# Recognizing a Loop-Rich Site on a Cupin 2 Domain with a Helical Minibinder

The target is a Cupin 2 conserved barrel domain-containing protein, shown here in a form that may be only one domain of it. The binder is a minibinder of 79 residues.

Target sequence: MEVFKITRVYVDAHGESHFEEIAKPLRSVGEIGFLSEPEEVESIIFRKVLPTYDYDFHTAPARQFIVLLDGEIEIETSLGKKRQFKASDILLVEDTTGKGHRTKNLIPAVRSSIFITLKAKAEE

Starting binder sequence: SEEAEEIARRAREIRRLFLKIAMLGRADEEFYELEREFKRLKGNKEQYTPATLESLLRRVRRRFREAKREVEERREELR

Co-folded model of the target and the binder:
Amino acid sequence: MEVFKITRVYVDAHGESHFEEIAKPLRSVGEIGFLSEPEEVESIIFRKVLPTYDYDFHTAPARQFIVLLDGEIEIETSLGKKRQFKASDILLVEDTTGKGHRTKNLIPAVRSSIFITLKAKAEE
Amino acid sequence: SEEAEEIARRAREIRRLFLKIAMLGRADEEFYELEREFKRLKGNKEQYTPATLESLLRRVRRRFREAKREVEERREELR
């Protein structure tokens, strides 16, 4: 079965942030290839990040995908776990409450990313 | 400690609101003044207290509410 792997950052019932690997199932659609179910999004934001970026613990401002186009970052969750991410990695950041996470550049250069914000988890 | 937990909680919310204001496209002169004040407090241990962070958080919350209103008004003007 084809899948698209995404690293998720989420908050547990105790307010601690964690990593989780999730896999979006992809369905064959013939010559076009393999597609996931569509997801509704609220906005897309194109971002350049300063070389020295190191943003202390904060919660996600919204549920959002982050598409890393270049550079390398480290994310630290609230219990001290650290993971590194680089170009072509996709993150789903959903720790909108709790102790949050910290993100810093590992390569001291301007880097590019895309934020894709999701609508709040809705009844619809 | 209780004080340290209050500081951490308020600082996290300030950072979250800075991101929200920036993502609304409203990182203006007042926003940068608030960021500089936060940096100044972090650099002065005696002034990095629950009380000073609460005062700053109220200012950041006010700016965030204004930013939301400004975006809403602009959208109404376009439509």

The site combines strand residues I45, R47, Q64, F115 and T117 with loop residues Y53, Y55, D56, F57, H58, T59, P61, G98 and K99. It is rich in aromatic rings, has an acidic residue at D56 and a basic one at K99, and offers exposed loop backbone for hydrogen bonding.

The starting binder met this surface with its first helix. Binder R12 lay against target F57 and K99, and its side chain hydrogen-bonded to the backbone of G98. Binder R15 contacted Y55 and D56, used its own backbone to hydrogen-bond to Y55, and reached the backbone of D56 and F57 with its side chain. Further along, L19 touched Y55, H58 and P61, K20 contacted P61 and hydrogen-bonded to its backbone, and M23 rested on I45 and P61.

The structures and the outcomes are all computed, not measured: each verdict on binding reflects how favorably a structure prediction model rated the interface. Each trial was compared with the reference, meaning the best design up to that point.

## Trial 1: R12Y

This mutation exchanged the arginine at binder position 12 for tyrosine. The variant was a far poorer predicted binder, so the starting design remained the reference. R12 had contacted target F57 and K99 and hydrogen-bonded to the backbone of G98. For Y12 the model settled on no reliable placement, so there were no new contacts to weigh against those. One plausible reason is that tyrosine, bulky and uncharged, could not replace what the long, charged arginine did here.

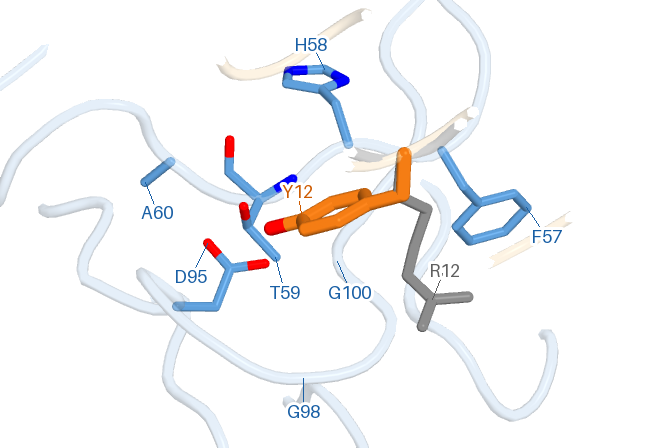
Close-up of R12Y, with the variant laid onto the earlier design's pose: the old side chain is gray, the new one orange, and target residues including F57, G98 and H58 are blue. These views use one predicted model apiece and draw its polar contacts as dashes; only those that persist from model to model count as bonds in the text.

## Trial 2: S55E

Here the serine at binder position 55, on the third helix, became glutamate. Predicted affinity was about the same, and the reference was kept. Neither S55 nor E55 held a steady contact with the target. A change from a small polar side chain to an acidic one probably mattered little because the position lies away from the interface.

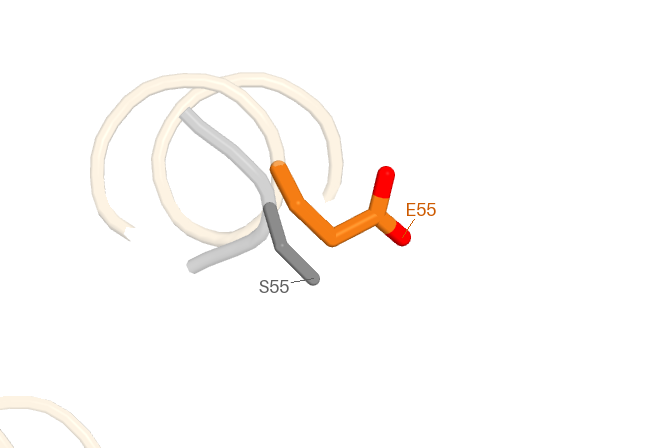
Close-up of S55E on the binder's third helix, where no target residue is near enough to be drawn.

## Trial 3: L19F

Leucine at binder position 19, in the middle of the contacting helix, was replaced by phenylalanine. The variant was a better predicted binder and became the new reference. L19 had touched target Y55, H58 and P61; F19 kept all three and added F115. Binder M23 also gained contact with F115. The larger aromatic side chain likely suits a pocket lined by other rings and a proline, since it covers more nonpolar surface.

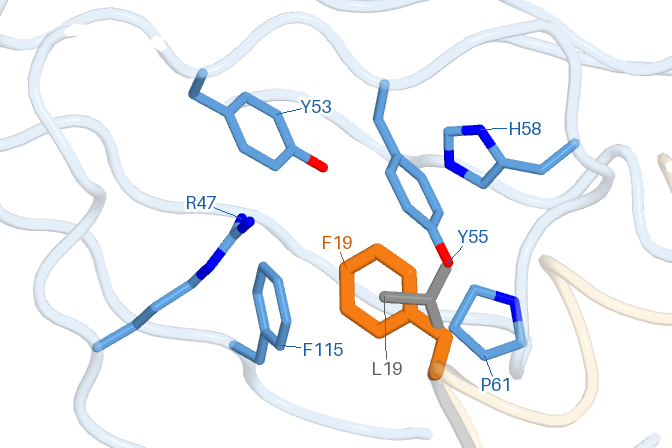
Close-up of L19F, with target residues Y55, H58, P61 and F115 among those drawn.

## Trial 4: R15Y

In the reference carrying F19, the arginine at binder position 15 was changed to tyrosine. It scored far below the reference in predicted binding and was set aside. R15 had contacted target Y55 and D56, with side-chain hydrogen bonds to the backbone of D56 and F57 and a backbone hydrogen bond to Y55. Y15 had no dependable modelled position. Losing the arginine's positive charge beside acidic D56, along with its hydrogen bonds, is a likely cause.

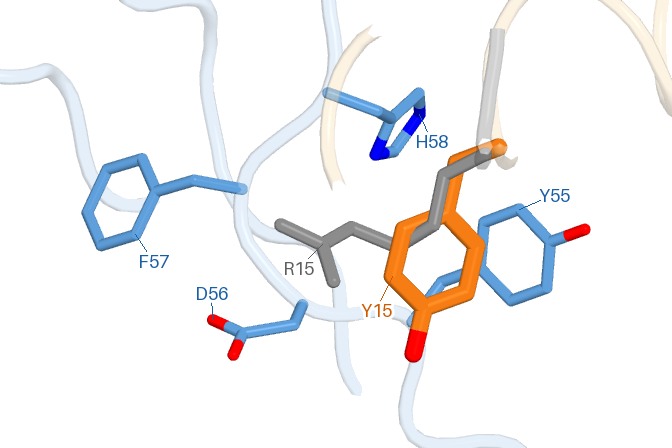
Close-up of R15Y, showing target residues Y55, D56, F57 and H58.

## Trial 5: R15H

The same arginine was next exchanged for histidine. This was predicted to be strongly harmful, and R15 stayed in the reference. The contacts at stake were again those with target Y55, D56 and F57, and again the model gave no trustworthy pose for the replacement. Histidine can form hydrogen bonds, but it is shorter than arginine and often uncharged, so it probably could not serve the same stretch of loop.

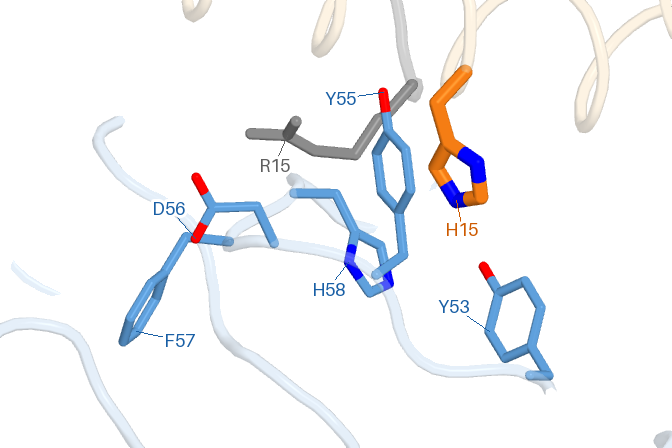
Close-up of R15H, with target residues Y55, D56, F57 and H58 among those drawn.

## Trial 6: R12I

Attention returned to binder position 12, where arginine was replaced by isoleucine. Predicted affinity was higher, and I12 joined F19 in the reference. R12 had contacted target F57 and K99 and hydrogen-bonded to the backbone of G98. I12 gave up that hydrogen bond, kept F57 and K99, and added H58. A compact, branched hydrocarbon side chain may suit the ring of F57 well enough to outweigh the lost polar contact.

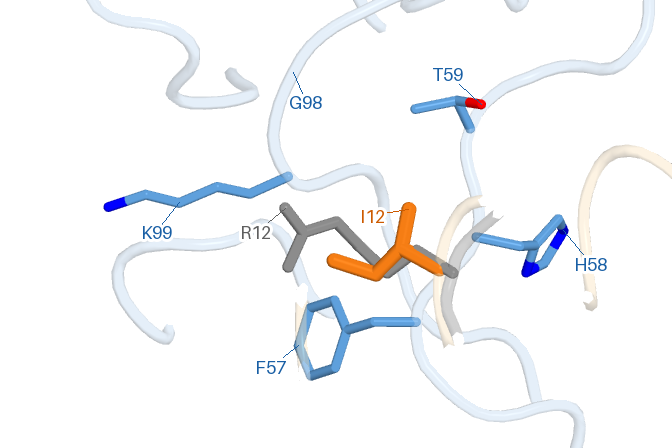
Close-up of R12I, with target residues F57, H58, G98 and K99 among those drawn.

## Trial 7: F19Q

Phenylalanine at binder position 19 was changed to glutamine. The result was a far poorer predicted binder, and F19 was retained. Q19 still touched target Y55, H58 and P61 and gained a side-chain hydrogen bond to the backbone of T59, but it no longer reached F115. Nearby, binder I12 lost H58 and M23 lost F115. A polar side chain probably fits poorly among these rings, and the new hydrogen bond did not make up the difference.

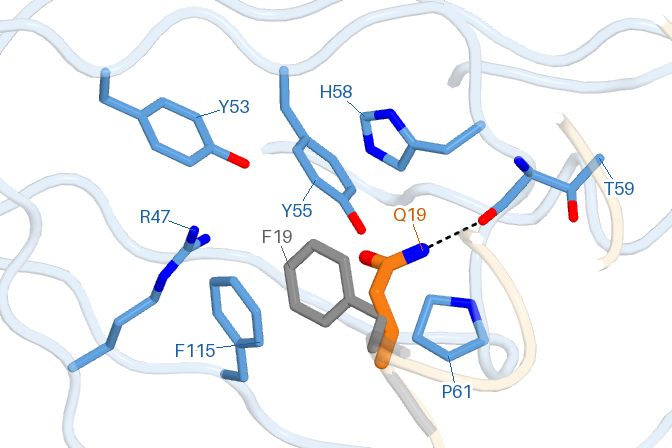
Close-up of F19Q, with target residues Y55, H58, T59, P61 and F115 among those drawn.

## Trial 8: I12V

Isoleucine at binder position 12 became valine, which is one carbon shorter. The mutation was predicted to be harmless, with no clear gain, so I12 stayed in the reference. Both side chains contacted target F57, H58 and K99. Valine is also branched and nonpolar, and that similarity likely explains the near-equal result.

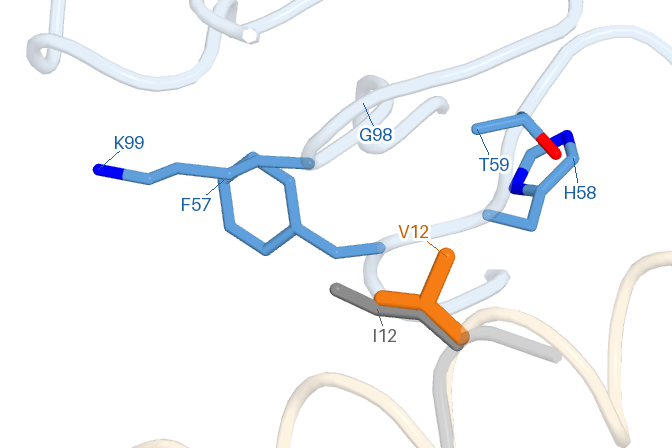
Close-up of I12V, with target residues F57, H58 and K99 among those drawn.

## Trial 9: I12T

Threonine then took the place of isoleucine at binder position 12. It was a poorer predicted binder, though not drastically so, and the reference was unchanged. I12 had touched target F57, H58 and K99, whereas T12 kept only H58. Threonine is close to valine in size and shape but carries a hydroxyl group, so its polarity is the likelier drawback next to the ring of F57.

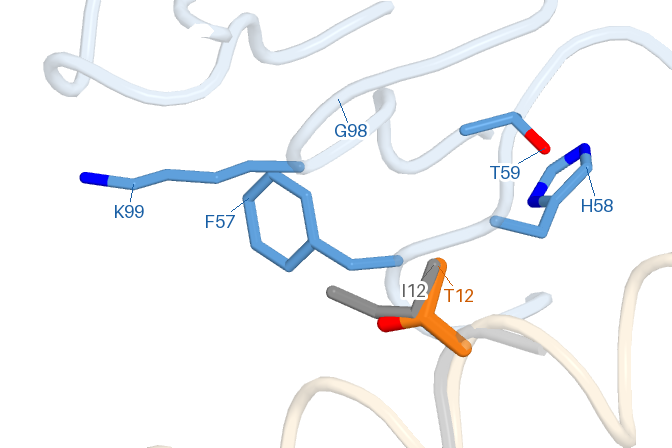
Close-up of I12T, with target residues F57, H58 and K99 among those drawn.

## Trial 10: R15K

This mutation replaced the arginine at binder position 15 with lysine, another positively charged residue. Predicted affinity was far lower, and R15 was kept. K15 still contacted target Y55 and hydrogen-bonded to the backbone of F57, but it lost the contact with D56, the hydrogen bond to that residue's backbone, and the binder's own backbone hydrogen bond to Y55. Binder K42 formed a salt bridge with D56, while I12 lost F57. Positive charge alone was apparently not enough; arginine's greater capacity for hydrogen bonding probably mattered too.

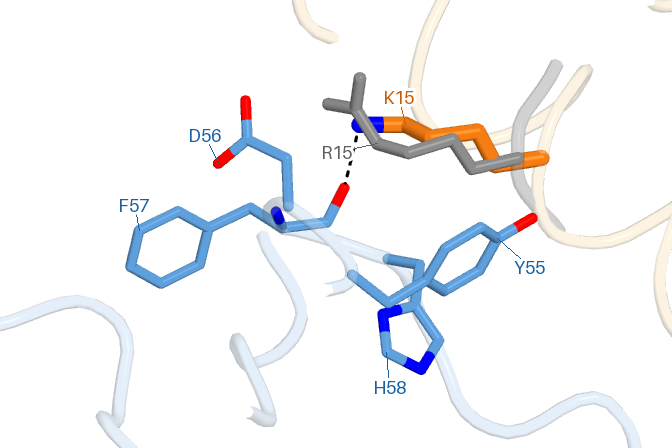
Close-up of R15K, showing target residues Y55, D56, F57 and H58.

## Trial 11: F19P

Proline was placed at binder position 19 in the middle of the helix. The variant scored far below the reference in predicted binding and was not carried forward. F19 had contacted target Y55, H58, P61 and F115, while P19 could not be placed with confidence. Proline disfavors the interior of a helix, so the mutation may have disturbed the binder's own shape as well as removing an aromatic ring.

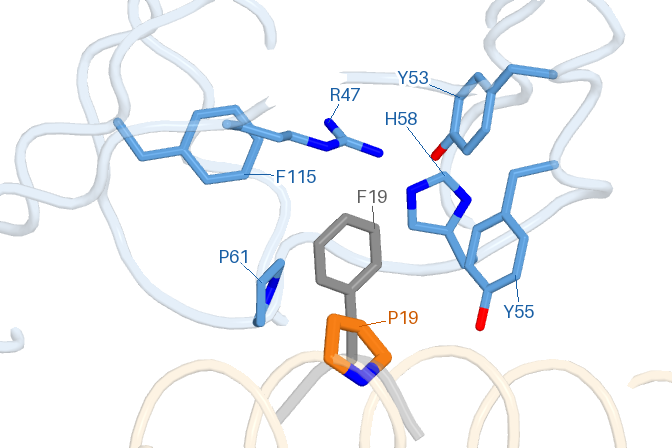
Close-up of F19P, with target residues Y55, H58, P61 and F115 among those drawn.

## Trial 12: R15M

Methionine, long but uncharged, replaced arginine at binder position 15. It was predicted to be severely harmful, and the reference stood. M15 kept the backbone hydrogen bond to target Y55, still touched Y55 and D56, and added H58. It lost the side-chain hydrogen bonds to the backbone of D56 and F57. Elsewhere, binder R16 hydrogen-bonded to the backbone of A60 and K42 formed a salt bridge with D56. These gains evidently did not compensate, probably because methionine cannot supply arginine's charge or its hydrogen bonds.

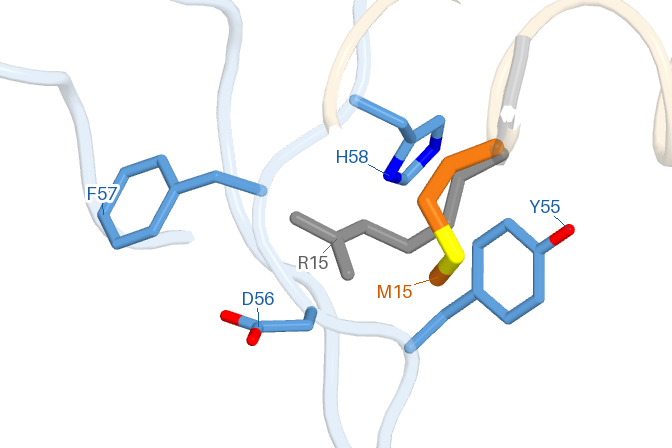
Close-up of R15M in the design carrying R16, showing target residues Y55, D56, F57 and H58.

## Trial 13: I12M

Isoleucine at binder position 12 was changed to methionine, a flexible, unbranched nonpolar residue. The variant was a far poorer predicted binder, and I12 remained. Yet M12 contacted the same target residues as before: F57, H58 and K99. The contacts therefore do not explain the size of the drop.

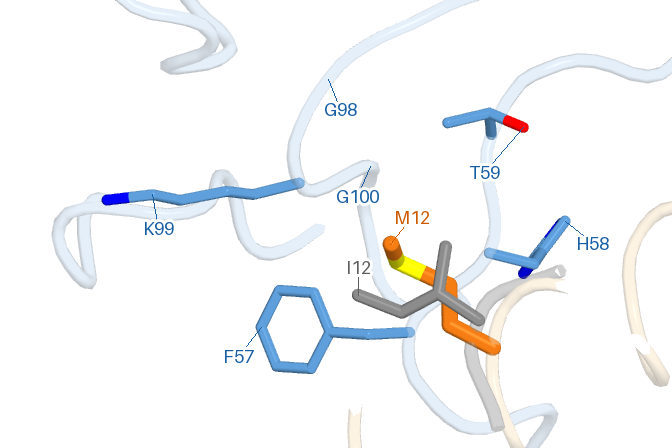
Close-up of I12M, with target residues F57, H58 and K99 among those drawn.

## Trial 14: R15I

Isoleucine was tried at binder position 15. Predicted binding fell far below that of the reference, which kept its arginine. R15's links to target Y55, D56 and F57 had no modelled counterpart, because I15 lacked a reliable pose. A nonpolar side chain offers neither charge nor hydrogen bonds to this polar stretch of loop, which is a likely reason for the loss.

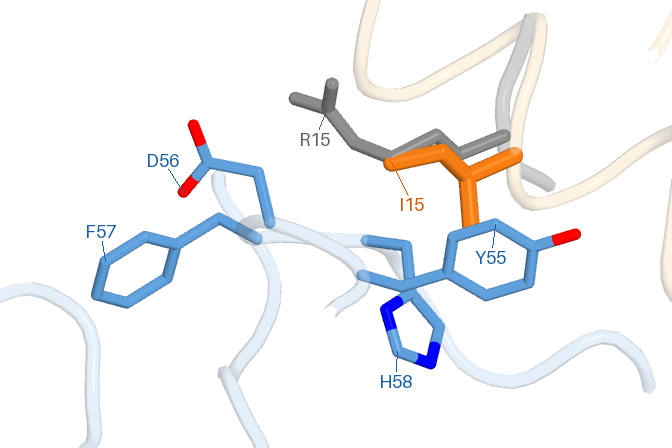
Close-up of R15I, showing target residues Y55, D56, F57 and H58.

## Trial 15: F18L

The phenylalanine at binder position 18, beside the main contact residues, was replaced by leucine. This made a poorer predicted binder, and F18 was kept. F18 had only grazed target Y55, and L18 made no steady contact at all. So slight a change at the interface does not clearly account for the result.

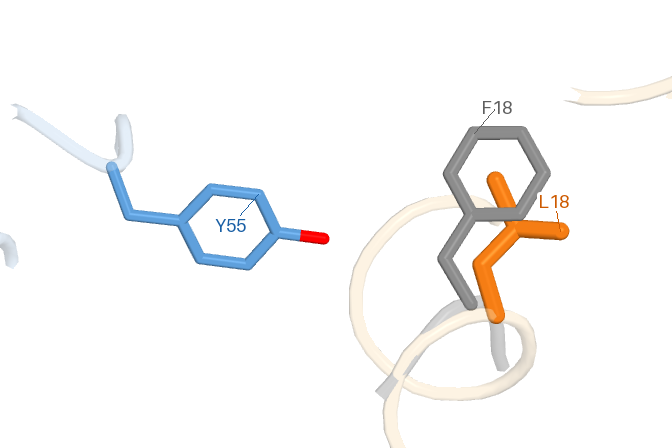
Close-up of F18L, with target residue Y55 drawn.

## Trial 16: F19A

Alanine replaced phenylalanine at binder position 19, cutting the side chain to a single carbon. Predicted affinity was far lower, and the reference did not change. F19 had reached target Y55, H58, P61 and F115; A19 had no confidently modelled placement. The small side chain probably left much of that nonpolar surface uncovered.

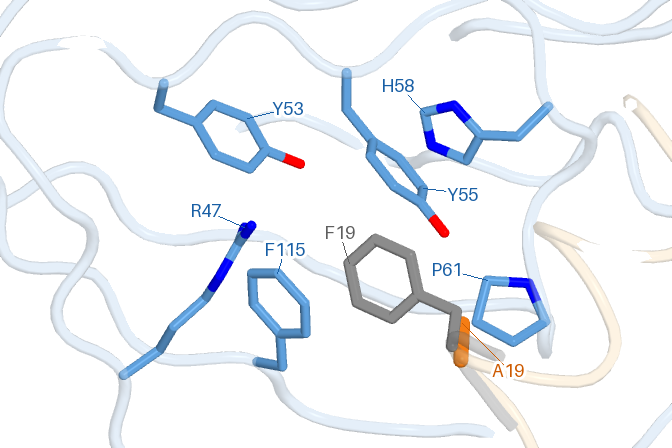
Close-up of F19A, with target residues Y55, H58, P61 and F115 among those drawn.

## Trial 17: F19N

Asparagine was then tested at binder position 19. It was predicted to be highly damaging, so F19 held its place. The contacts with target Y55, H58, P61 and F115 were again without a dependable equivalent in the variant. Asparagine is both smaller than phenylalanine and polar, two likely handicaps among aromatic neighbors.

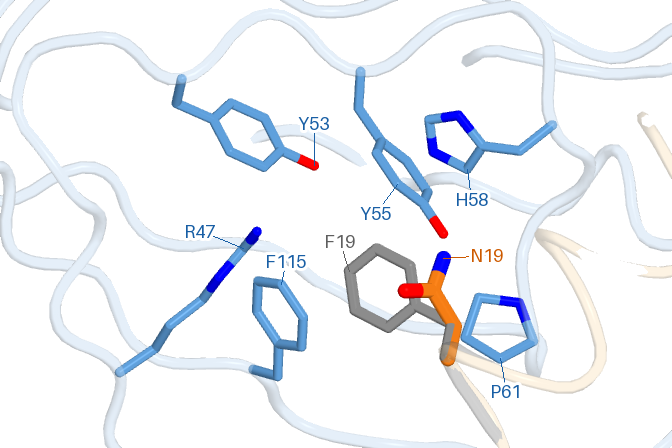
Close-up of F19N, with target residues Y55, H58, P61 and F115 among those drawn.

## Trial 18: R16T

At binder position 16, arginine was exchanged for the much smaller threonine. The variant was a far better predicted binder and became the new reference, carrying T16 alongside I12 and F19. R16 had only skimmed target H58, T59, A60, P61 and T96. T16 instead rested on T59 and hydrogen-bonded to both its side chain and its backbone, although binder K20 lost its hydrogen bond to the backbone of P61. A short polar side chain likely suits close contact with T59 better than a long charged one.

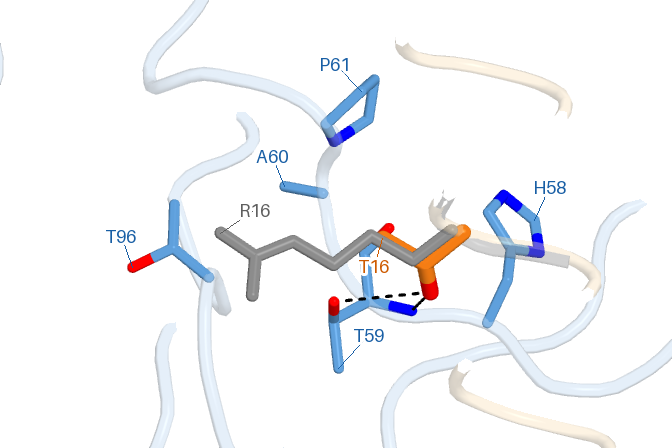
Close-up of R16T, with target residues H58, T59, A60, P61 and T96 drawn.

## Trial 19: R15M

The methionine mutation at binder position 15 was repeated, now with T16 in the reference. It was again a poorer predicted binder, though by a smaller margin than before, and R15 was retained. M15 kept its backbone hydrogen bond to target Y55 and its contacts with Y55 and D56, but lost the side-chain hydrogen bonds to the backbone of D56 and F57. Binder K42 again formed a salt bridge with D56. The loss of arginine's polar reach remains the likely cause; the contacts do not settle why the penalty shrank.

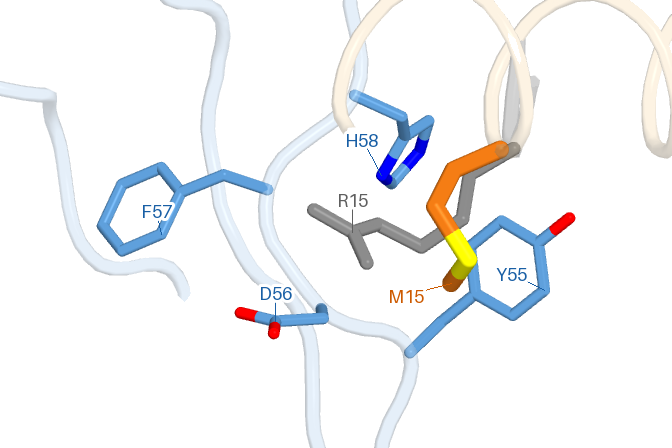
Close-up of R15M in the design carrying T16, showing target residues Y55, D56, F57 and H58.

## The final design

The best design was the one reached in trial 18, carrying R12I, R16T and L19F. It was a far better predicted binder than the starting design.

Final binder sequence: SEEAEEIARRAIEIRTLFFKIAMLGRADEEFYELEREFKRLKGNKEQYTPATLESLLRRVRRRFREAKREVEERREELR

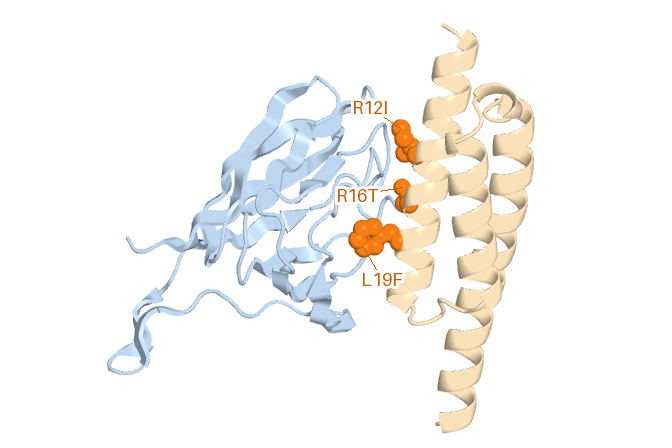
The whole final complex, with the target in pale blue, the binder in pale orange, and the side chains changed from the start shown as orange spheres.

## What this target wants from a binder

The predictions favor a single helix whose positions 12, 15, 16 and 19 each meet a different part of the site, with K20 and M23 adding contacts to target P61 and, for M23, to I45 and F115.

Position 19 calls for a large aromatic side chain among target Y55, H58, P61 and F115. Phenylalanine was favored over leucine, while glutamine, asparagine, alanine and proline all fell far behind. Position 15 calls for arginine beside target Y55, D56 and F57. Lysine, histidine, tyrosine, methionine and isoleucine were all poorer, so neither charge nor length alone seems sufficient.

Position 12, near target F57, H58 and K99, favors a compact, branched, nonpolar side chain. Isoleucine and valine were nearly equal, threonine was weaker, and tyrosine and methionine did much worse, the last for reasons the contacts leave open. At position 16, threonine's predicted advantage over arginine points to a small polar residue facing target T59, but no other replacement was tried there.

The predictions advise against polar or small residues at position 19, against any tested substitute for arginine at position 15, and against assuming that an added hydrogen bond or salt bridge will repay the loss of a well-matched side chain. Position 55, away from the interface, offered no clear gain from the one mutation tried. Whether any of these designs binds in reality remains unknown.